A hydrophobic groove with a charged rim: a minibinder for a STAS/SEC14 domain

The site studied here poses a mixed chemical problem. Its floor is made of greasy and aromatic side chains, which favor burial against other nonpolar groups. Around that floor sit charged and polar residues, which lose their contacts with water when covered and need partners in exchange. A binder must therefore fill the groove without crowding it and answer the charges at the rim. The target is a STAS/SEC14 domain-containing protein from Hymenobacter, and the binder is a minibinder of 76 residues. Every structure described below is a model, and every verdict on binding was computed rather than measured in a laboratory.

Target sequence: MSLLPTLSFYTVLHQPSPPLLTGISQRALHAEEITETCEVLLAAAARHHCPYWLLDGRANPCEQPATLHEWMREDYFPRVRAVLGRQPQVAFLVAPNLWPGLPQRGYGPPHCWESTMLHAAWFCEEDPAQAWLRRQRARLGFSCAG

Starting binder sequence: GSSAAAAALSWASLFASAIIEDLLEELAEEEEEKDEEYRELKNEVMSEFFEMKKNGEKRFSASFQAKLRRVLELRR

Computed backbone of the complex, before any changes:
Amino acid sequence: MSLLPTLSFYTVLHQPSPPLLTGISQRALHAEEITETCEVLLAAAARHHCPYWLLDGRANPCEQPATLHEWMREDYFPRVRAVLGRQPQVAFLVAPNLWPGLPQRGYGPPHCWESTMLHAAWFCEEDPAQAWLRRQRARLGFSCAG
Amino acid sequence: GSSAAAAALSWASLFASAIIEDLLEELAEEEEEKDEEYRELKNEVMSEFFEMKKNGEKRFSASFQAKLRRVLELRR
Repeated sequence: MSLLPTLSFYTVLHQPSPPLLTGISQRALHAEEITETCEVLLAAAARHHCPYWLLDGRANPCEQPATLHEWMREDYFPRVRAVLGRQPQVAFLVAPNLWPGLPQRGYGPPHCWESTMLHAAWFCEEDPAQAWLRRQRARLGFSCAG
Repeated sequence: GSSAAAAALSWASLFASAIIEDLLEELAEEEEEKDEEYRELKNEVMSEFFEMKKNGEKRFSASFQAKLRRVLELRR
């Protein structure tokens, strides 16, 4: 069994209790590094069967080609869904300087979106992001048994 | 070379755009009848989405997102 590749620009950590997969951008990422990051997250999620993700992008304020969202929707999300067998719950941490600009970039409150494939929410601080993830674990794993 | 796109999004925004588009396709496949207010607003949102798609726009504006959230509230 080979280990997942180590990326100098992205850290992936897993804790089993409470279940959490954490991804941390170490710097601004280029487009090809975004897809590589996504693949490492998927491999880690598959290994640990972890649908609760905290993605810390505070060091990565950089713009990316918008066409990457098509790859995410058409290729990446279906593979994540297939591997996990359930909807992932993803909390994003964004750079604080991006937070005031989110409405100008087309984001507004409540900074949360959900489709059948993915439930995601955006935060500028870790504590609210962790609280949101605790609510999803409680809703889906502990208080909603089925 | 330079790969700067006409519309650029942060990594976190790429996830949001992908989820929104996924959601819009789920709404487009919906066949259940709802009240007239829901149908009219949903049709407006879908029309705006198709127009944005034709124009190559990859970013969902704040006003578009607000309308979509209203559709989702009415769906329930």

On the target, strands supplied Phe92, Leu118, Ala120 and Trp122 to the floor, and helices supplied Ile34, Met72 and Phe77. The rim included the target's Glu63, His69, Arg73 and Arg105, with Trp113 exposed nearby. The binder laid its first helix, roughly residues 11 to 26, along the groove. Its third helix and the loop before it added contacts around the target's Tyr107 and Trp113. Each variant below was built on the current lead, meaning the best design up to that point.

The first variant carried Ile20→Met, in the binder's first helix, and it showed a large predicted loss, so the starting design remained the current lead. Ile20 had packed against the target's Trp113. With Met there, the model gave no dependable placement for the binder, so its contacts cannot be compared. Both side chains are nonpolar, so greasiness alone does not account for the result; the difference in shape may matter.

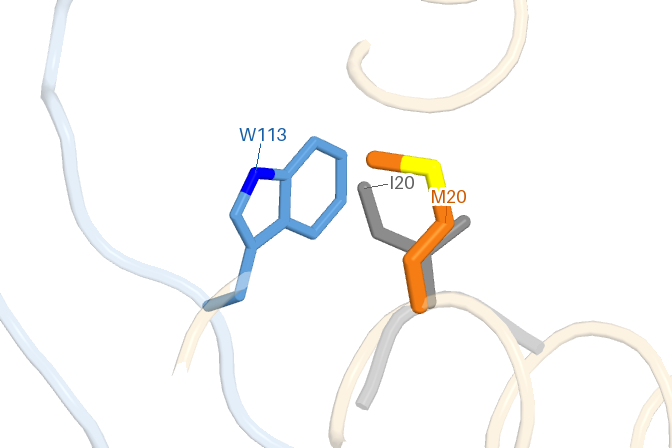
Close-up of Ile20→Met, with the old side chain gray, the new one orange and the target's Trp113 blue. Each close-up shows one of several predicted models, with close polar atoms joined by dashes; a bond that most other predictions lack is treated as absent in the text.

The next variant combined Ser13→Glu/Ala18→Ile, both in the first helix. Its computed binding went up, and both mutations were carried into the new current lead. Ser13 had touched only the target's Tyr107; Glu13 kept that contact, added Leu102 and formed a salt bridge with Arg105, though it also sat near the like-charged Glu63. Ala18 had reached Arg73 and Phe77, and the larger Ile18 also covered His69 and Met72. Added charge pairing and added greasy surface are both plausible reasons, but the pair was not separated. Some contacts made by the binder's Glu21 and Glu26 were lost along the way.

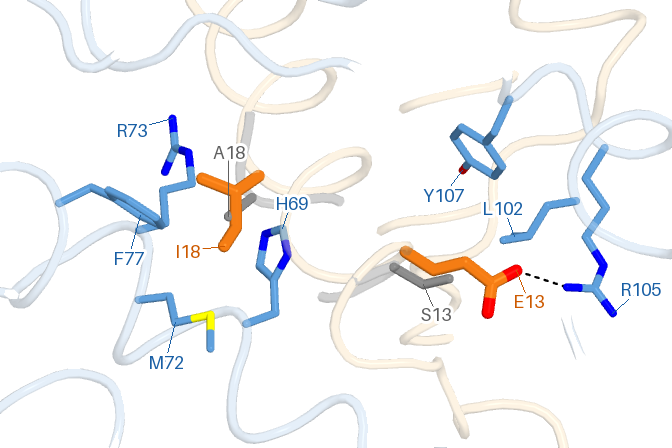
Close-up of Ser13→Glu/Ala18→Ile, with the target's His69, Met72, Arg73, Phe77, Leu102, Arg105 and Tyr107.

Phe15→Met was then tried alone, at a first-helix position facing the groove floor. This variant was a better predicted binder, and Met15 joined the current lead. Phe15 had packed on six target residues, Leu55, Met72, Phe77, Val90, Phe92 and Leu118, whereas Met15 was modelled against only Phe92 and Ala120. The count of neighbors therefore does not explain the gain. One inference is that the slimmer, more flexible Met filled the floor with less crowding. The salt bridge between the binder's Glu21 and the target's Arg73 also returned.

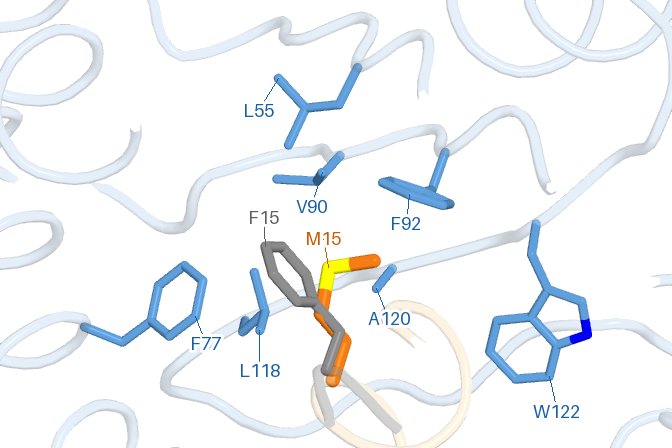
Close-up of Phe15→Met, with the target's Leu55, Phe77, Val90, Phe92, Leu118, Ala120 and Trp122.

Trp11→Phe/Arg69→Gln changed the start of the first helix and a position in the third. Predicted affinity decreased, and the current lead was kept. Phe11 retained all of Trp11's packing, on the target's Ile34, Met72 and Phe92. Gln69 still touched Trp113 but lost Pro110 and the side-chain hydrogen bond to the backbone of Cys112. The visible loss was thus at position 69, where the shorter, uncharged Gln may have reached less well, although the two mutations were not tested apart.

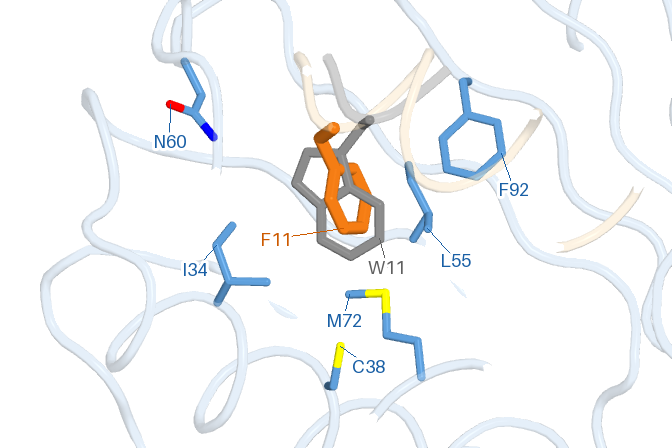
Close-up of Trp11→Phe, with the target's Ile34, Cys38, Leu55, Asn60, Met72 and Phe92.

Glu13→Ser/Met15→Phe restored the starting residues at two positions in the first helix. The variant was a poorer predicted binder, so Glu13 and Met15 stayed in the current lead. Ser13 made no lasting contact with the target, giving up the salt bridge with Arg105 and the packing on Arg105 and Tyr107. Phe15 regained broad contact with Leu55, Met72, Phe77, Val90 and Phe92 but left Ala120. The lost charge pairing is a reasonable partial explanation; how much each reversal contributed is unknown.

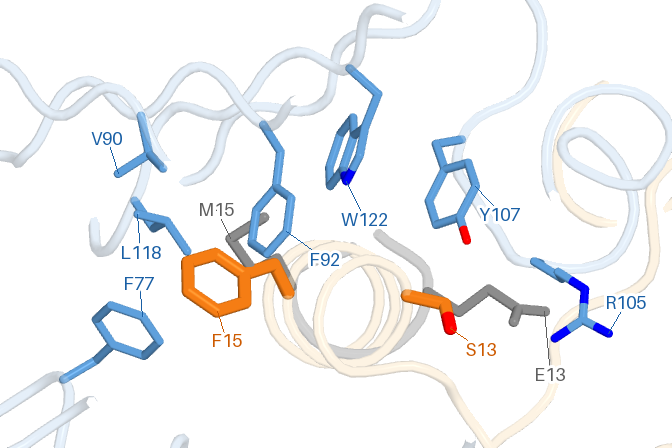
Close-up of Glu13→Ser/Met15→Phe, with the target's Phe77, Val90, Phe92, Arg105, Tyr107, Leu118 and Trp122.

Ser10→Lys/Glu13→Gln altered the loop leading into the first helix and the helix itself. It brought a large drop in computed binding, and the current lead was unchanged. Ser10 had made only slight contact with the target, while Lys10 formed a salt bridge with Glu63. Gln13, being neutral, lost the salt bridge with Arg105 and kept only Tyr107. The whole binder also shifted, and neighboring Ala8 and Leu9 lost their contacts with Glu63 and Gln64. The new charge pair evidently did not offset these changes in the prediction, but the blame cannot be divided.

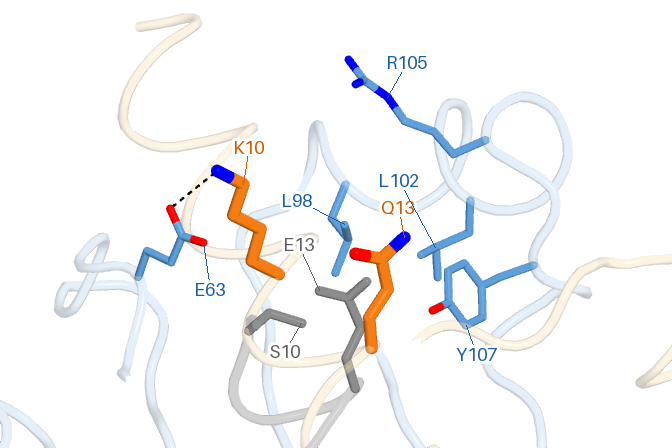
Close-up of Ser10→Lys/Glu13→Gln, with the target's Glu63, Leu98, Leu102, Arg105 and Tyr107.

Ile20→Val/Glu25→Thr, both in the first helix, was expected to reduce affinity greatly, and neither mutation was kept. Val20 still packed on the target's Trp113, though with a smaller side chain. Thr25 replaced the salt bridge between Glu25 and Arg73 with a hydrogen bond, and the salt bridge from the binder's Glu21 to the same arginine disappeared too. Weaker charge pairing around Arg73 may have contributed, but the mutations came together.

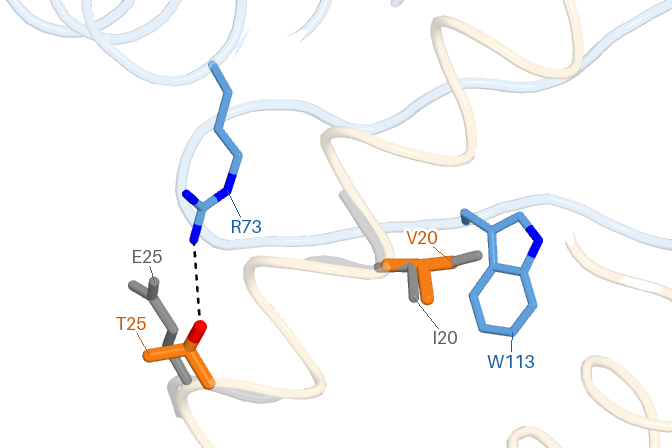
Close-up of Ile20→Val/Glu25→Thr, with the target's Arg73 and Trp113.

Glu25→Tyr then tested that helical position alone. Predicted affinity decreased, and Glu25 remained in the current lead. Where Glu25 had formed a salt bridge with the target's Arg73, Tyr25 made only fleeting contact with it. The simplest inference is that a neutral aromatic ring did not replace the negative charge facing this arginine.

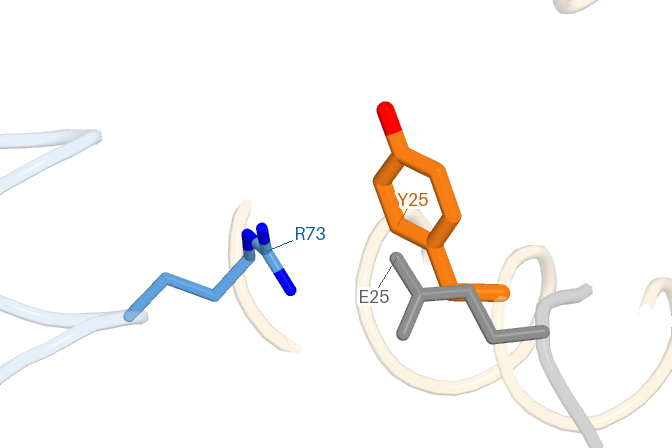
Close-up of Glu25→Tyr, with the target's Arg73.

Asp22→Glu lengthened an acidic side chain in the first helix. Computed binding was essentially unchanged, and the current lead kept Asp22. Both residues hydrogen-bonded to the target's Ser115 and packed on Ser115 and Met117. The shared acidic group probably explains why the extra length made so little difference.

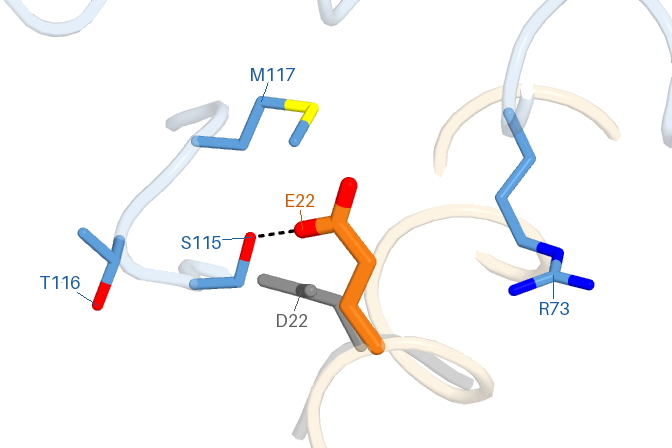
Close-up of Asp22→Glu, with the target's Arg73, Ser115, Thr116 and Met117.

Gln65→Phe placed an aromatic ring in the third helix. The predicted loss was large, and Gln65 stayed. Gln65 had hydrogen-bonded to the target's Trp113 and to the backbone of Arg105 while packing on Gly106, Tyr107 and Trp113. Phe65 still packed on Tyr107 and Trp113, but it could not make either side-chain hydrogen bond. Loss of polar pairing is the likely reason, since aromatic contact was still present.

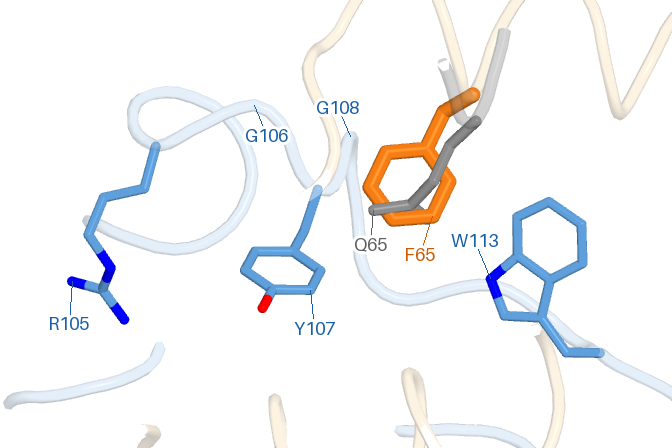
Close-up of Gln65→Phe, with the target's Arg105, Gly106, Tyr107, Gly108 and Trp113.

Arg59→Tyr changed the loop before the third helix. This variant was a poorer predicted binder, so Arg59 was retained. Arg59 had sat near the target's like-charged Arg105; Tyr59 removed that apparent conflict and packed on the same residue. The local contacts therefore do not explain the loss. Elsewhere, the binder's Ser17 lost its hydrogen bond to His69, and Ala8 lost its contact with Glu63.

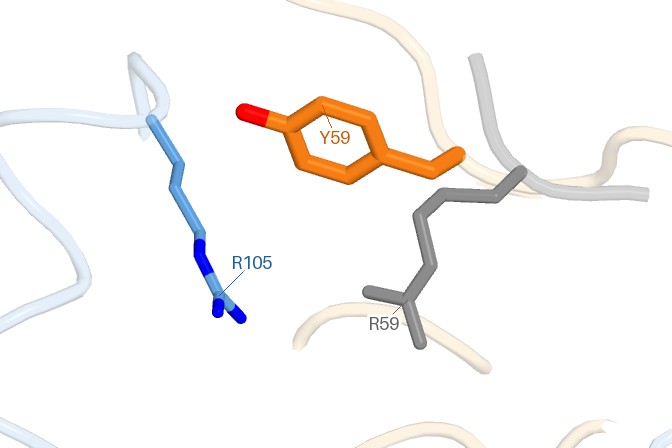
Close-up of Arg59→Tyr, with the target's Arg105.

Ile18→Gly removed a whole side chain from the middle of the first helix. It was expected to reduce affinity by a large margin, and Ile18 stayed in the current lead. Ile18 had packed on the target's His69, Met72, Arg73 and Phe77. With Gly18, the model no longer placed the binder reliably. Glycine has no side chain to cover those residues and also tends to loosen helices, either of which could underlie the result.

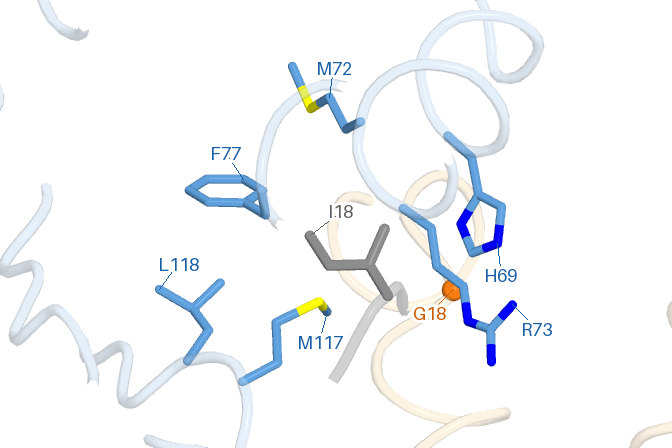
Close-up of Ile18→Gly, drawn on the earlier design's pose, with the target's His69, Met72, Arg73, Phe77, Met117 and Leu118.

Glu13→Lys/Glu26→Gln/Ala62→Val changed two positions in the first helix and one in the third. Computed binding went down sharply, and all three mutations were left out of the current lead. Lys13 packed on the target's Leu102 but set a positive charge near Arg105, where Glu13 had formed a salt bridge. Gln26 held no stable contact, whereas Glu26 had hydrogen-bonded to both the side chain and backbone of Thr116. Val62 did gain contacts with Gly106 and Tyr107. Charge repulsion at position 13 is a plausible contributor, not an isolated cause.

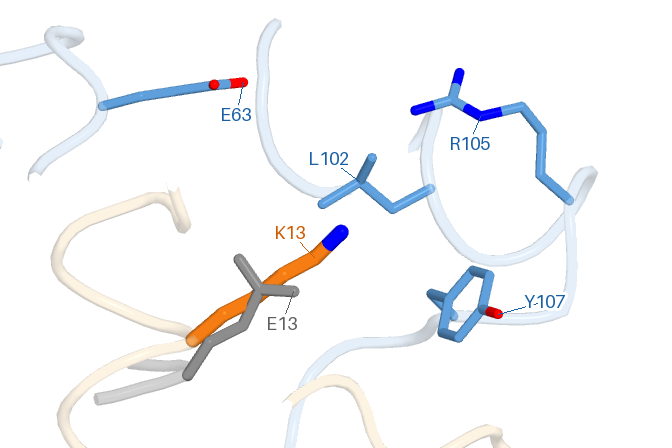
Close-up of Glu13→Lys, with the target's Glu63, Leu102, Arg105 and Tyr107.

Leu9→Tyr/Leu68→Pro touched the loop before the first helix and the body of the third. The variant suffered a large predicted loss, and the current lead stood. Leu9 had paired with Gln64 through a hydrogen bond between backbones and packed on Ala66, while Leu68 had packed on Trp113. The model gave no trustworthy arrangement for the variant. Proline commonly disrupts helices, so Pro68 is a reasonable suspect, but Tyr9 was not tested separately.

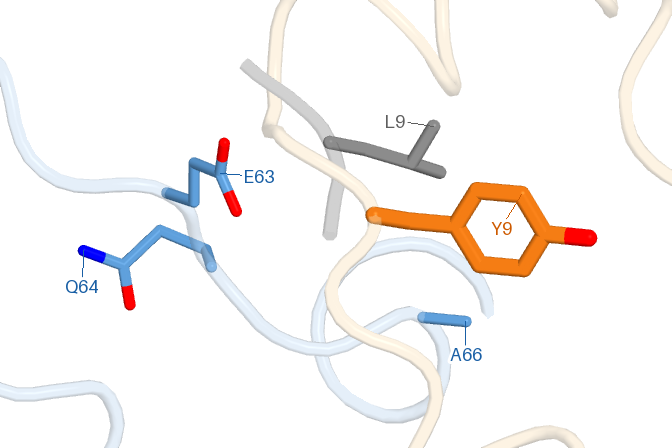
Close-up of Leu9→Tyr, with the target's Glu63, Gln64 and Ala66.

Ile20→Val/Leu23→Ile made two conservative changes in the first helix. Even so, predicted affinity decreased greatly, and both original residues were kept. Val20 still packed on the target's Trp113. Ile23 kept Trp113 and Glu114 but lost Ser115, and the neighboring Asp22 gave up its hydrogen bond to Ser115 for a salt bridge with Arg73. The direct contacts changed too little to explain so large an effect, though subtle differences in side-chain shape may have played a part.

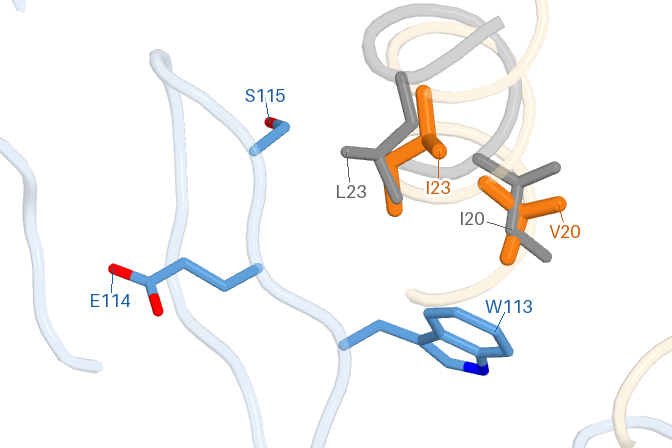
Close-up of Ile20→Val/Leu23→Ile, with the target's Trp113, Glu114 and Ser115.

Ala8→Pro/Trp11→Phe/Ile19→Val altered the entry loop and two positions in the first helix. The combination gave a predicted gain, and all three mutations entered the new current lead. Pro8 still packed on the target's Glu63, and Phe11 again matched Trp11 by packing on Ile34, Met72 and Phe92. Val19 kept Trp113, Glu114, Ser115 and Leu118, losing only Ala120. The contacts do not account for the improvement, and no single mutation can be credited.

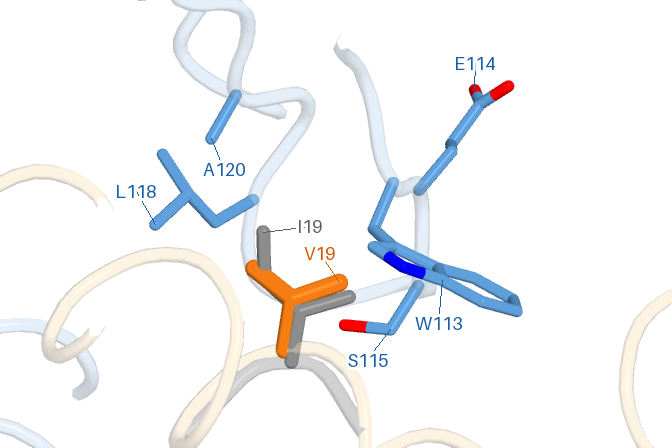
Close-up of Ile19→Val, with the target's Trp113, Glu114, Ser115, Leu118 and Ala120.

Phe11→Trp/Ile20→Lys returned Trp to position 11 and put a charge at position 20, both in the first helix. It was a far poorer predicted binder, and the current lead kept Phe11 and Ile20. Trp11 packed on the target's Ile34 and Met72 but not Phe92. Lys20 still touched Trp113, yet a charged side chain is less suited than Ile to a greasy contact. That may be part of the reason, although the two effects were not separated.

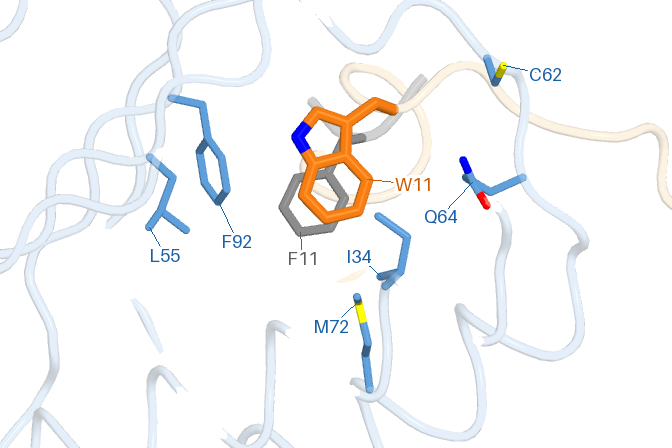
Close-up of Phe11→Trp, with the target's Ile34, Leu55, Cys62, Gln64, Met72 and Phe92.

The overall best was therefore the design carrying Ala8→Pro, Trp11→Phe, Ser13→Glu, Phe15→Met, Ala18→Ile and Ile19→Val. Its predicted gain over the starting design was large, with a confidently modelled interface.

Final binder sequence: GSSAAAAPLSFAELMASIVIEDLLEELAEEEEEKDEEYRELKNEVMSEFFEMKKNGEKRFSASFQAKLRRVLELRR

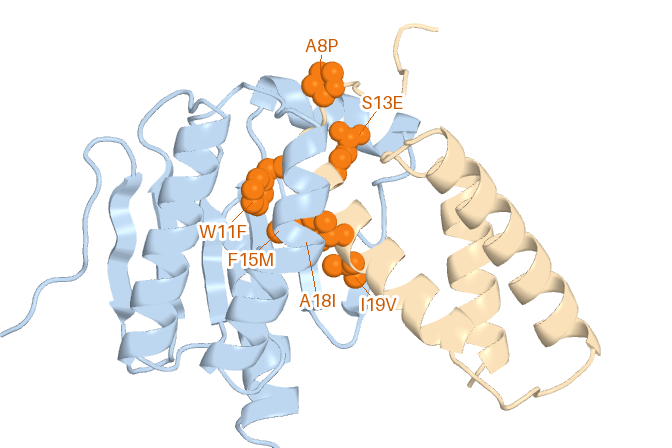
The whole final complex, with the target pale blue, the binder pale orange and the side chains that differ from the start shown as orange spheres.

Taken together, the predictions favor a binder whose first helix fills the groove with nonpolar side chains of fitted size. Position 15 favored Met over Phe when tested alone, and position 18 needed a real side chain, with Ile serving well and Gly poorly. Position 20, against the target's Trp113, favored Ile: Met alone was much worse, and Val and Lys appeared only in poor combinations. Phe at position 11 kept the useful packing, but its own effect remains unresolved, as do those of Pro8 and Val19.

At the rim, the predictions favor an acid at position 13, near the target's Arg105. Ser, Gln and Lys there all accompanied losses, though always beside other mutations. Glu25 was preferred to Tyr, although its salt bridge with Arg73 was absent from the final model, where Glu21 held that arginine. An acid at position 22 suited Ser115, with Asp and Glu about equal. In the third helix, Gln65 was favored for its polar contacts, and Arg69 probably helps through the backbone of Cys112. Arg59 was also preferred to Tyr, for reasons the contacts leave unclear. The choices to avoid are a purely greasy residue at position 65, a missing side chain at position 18 and, more tentatively, a positive charge at position 13 or proline within the third helix.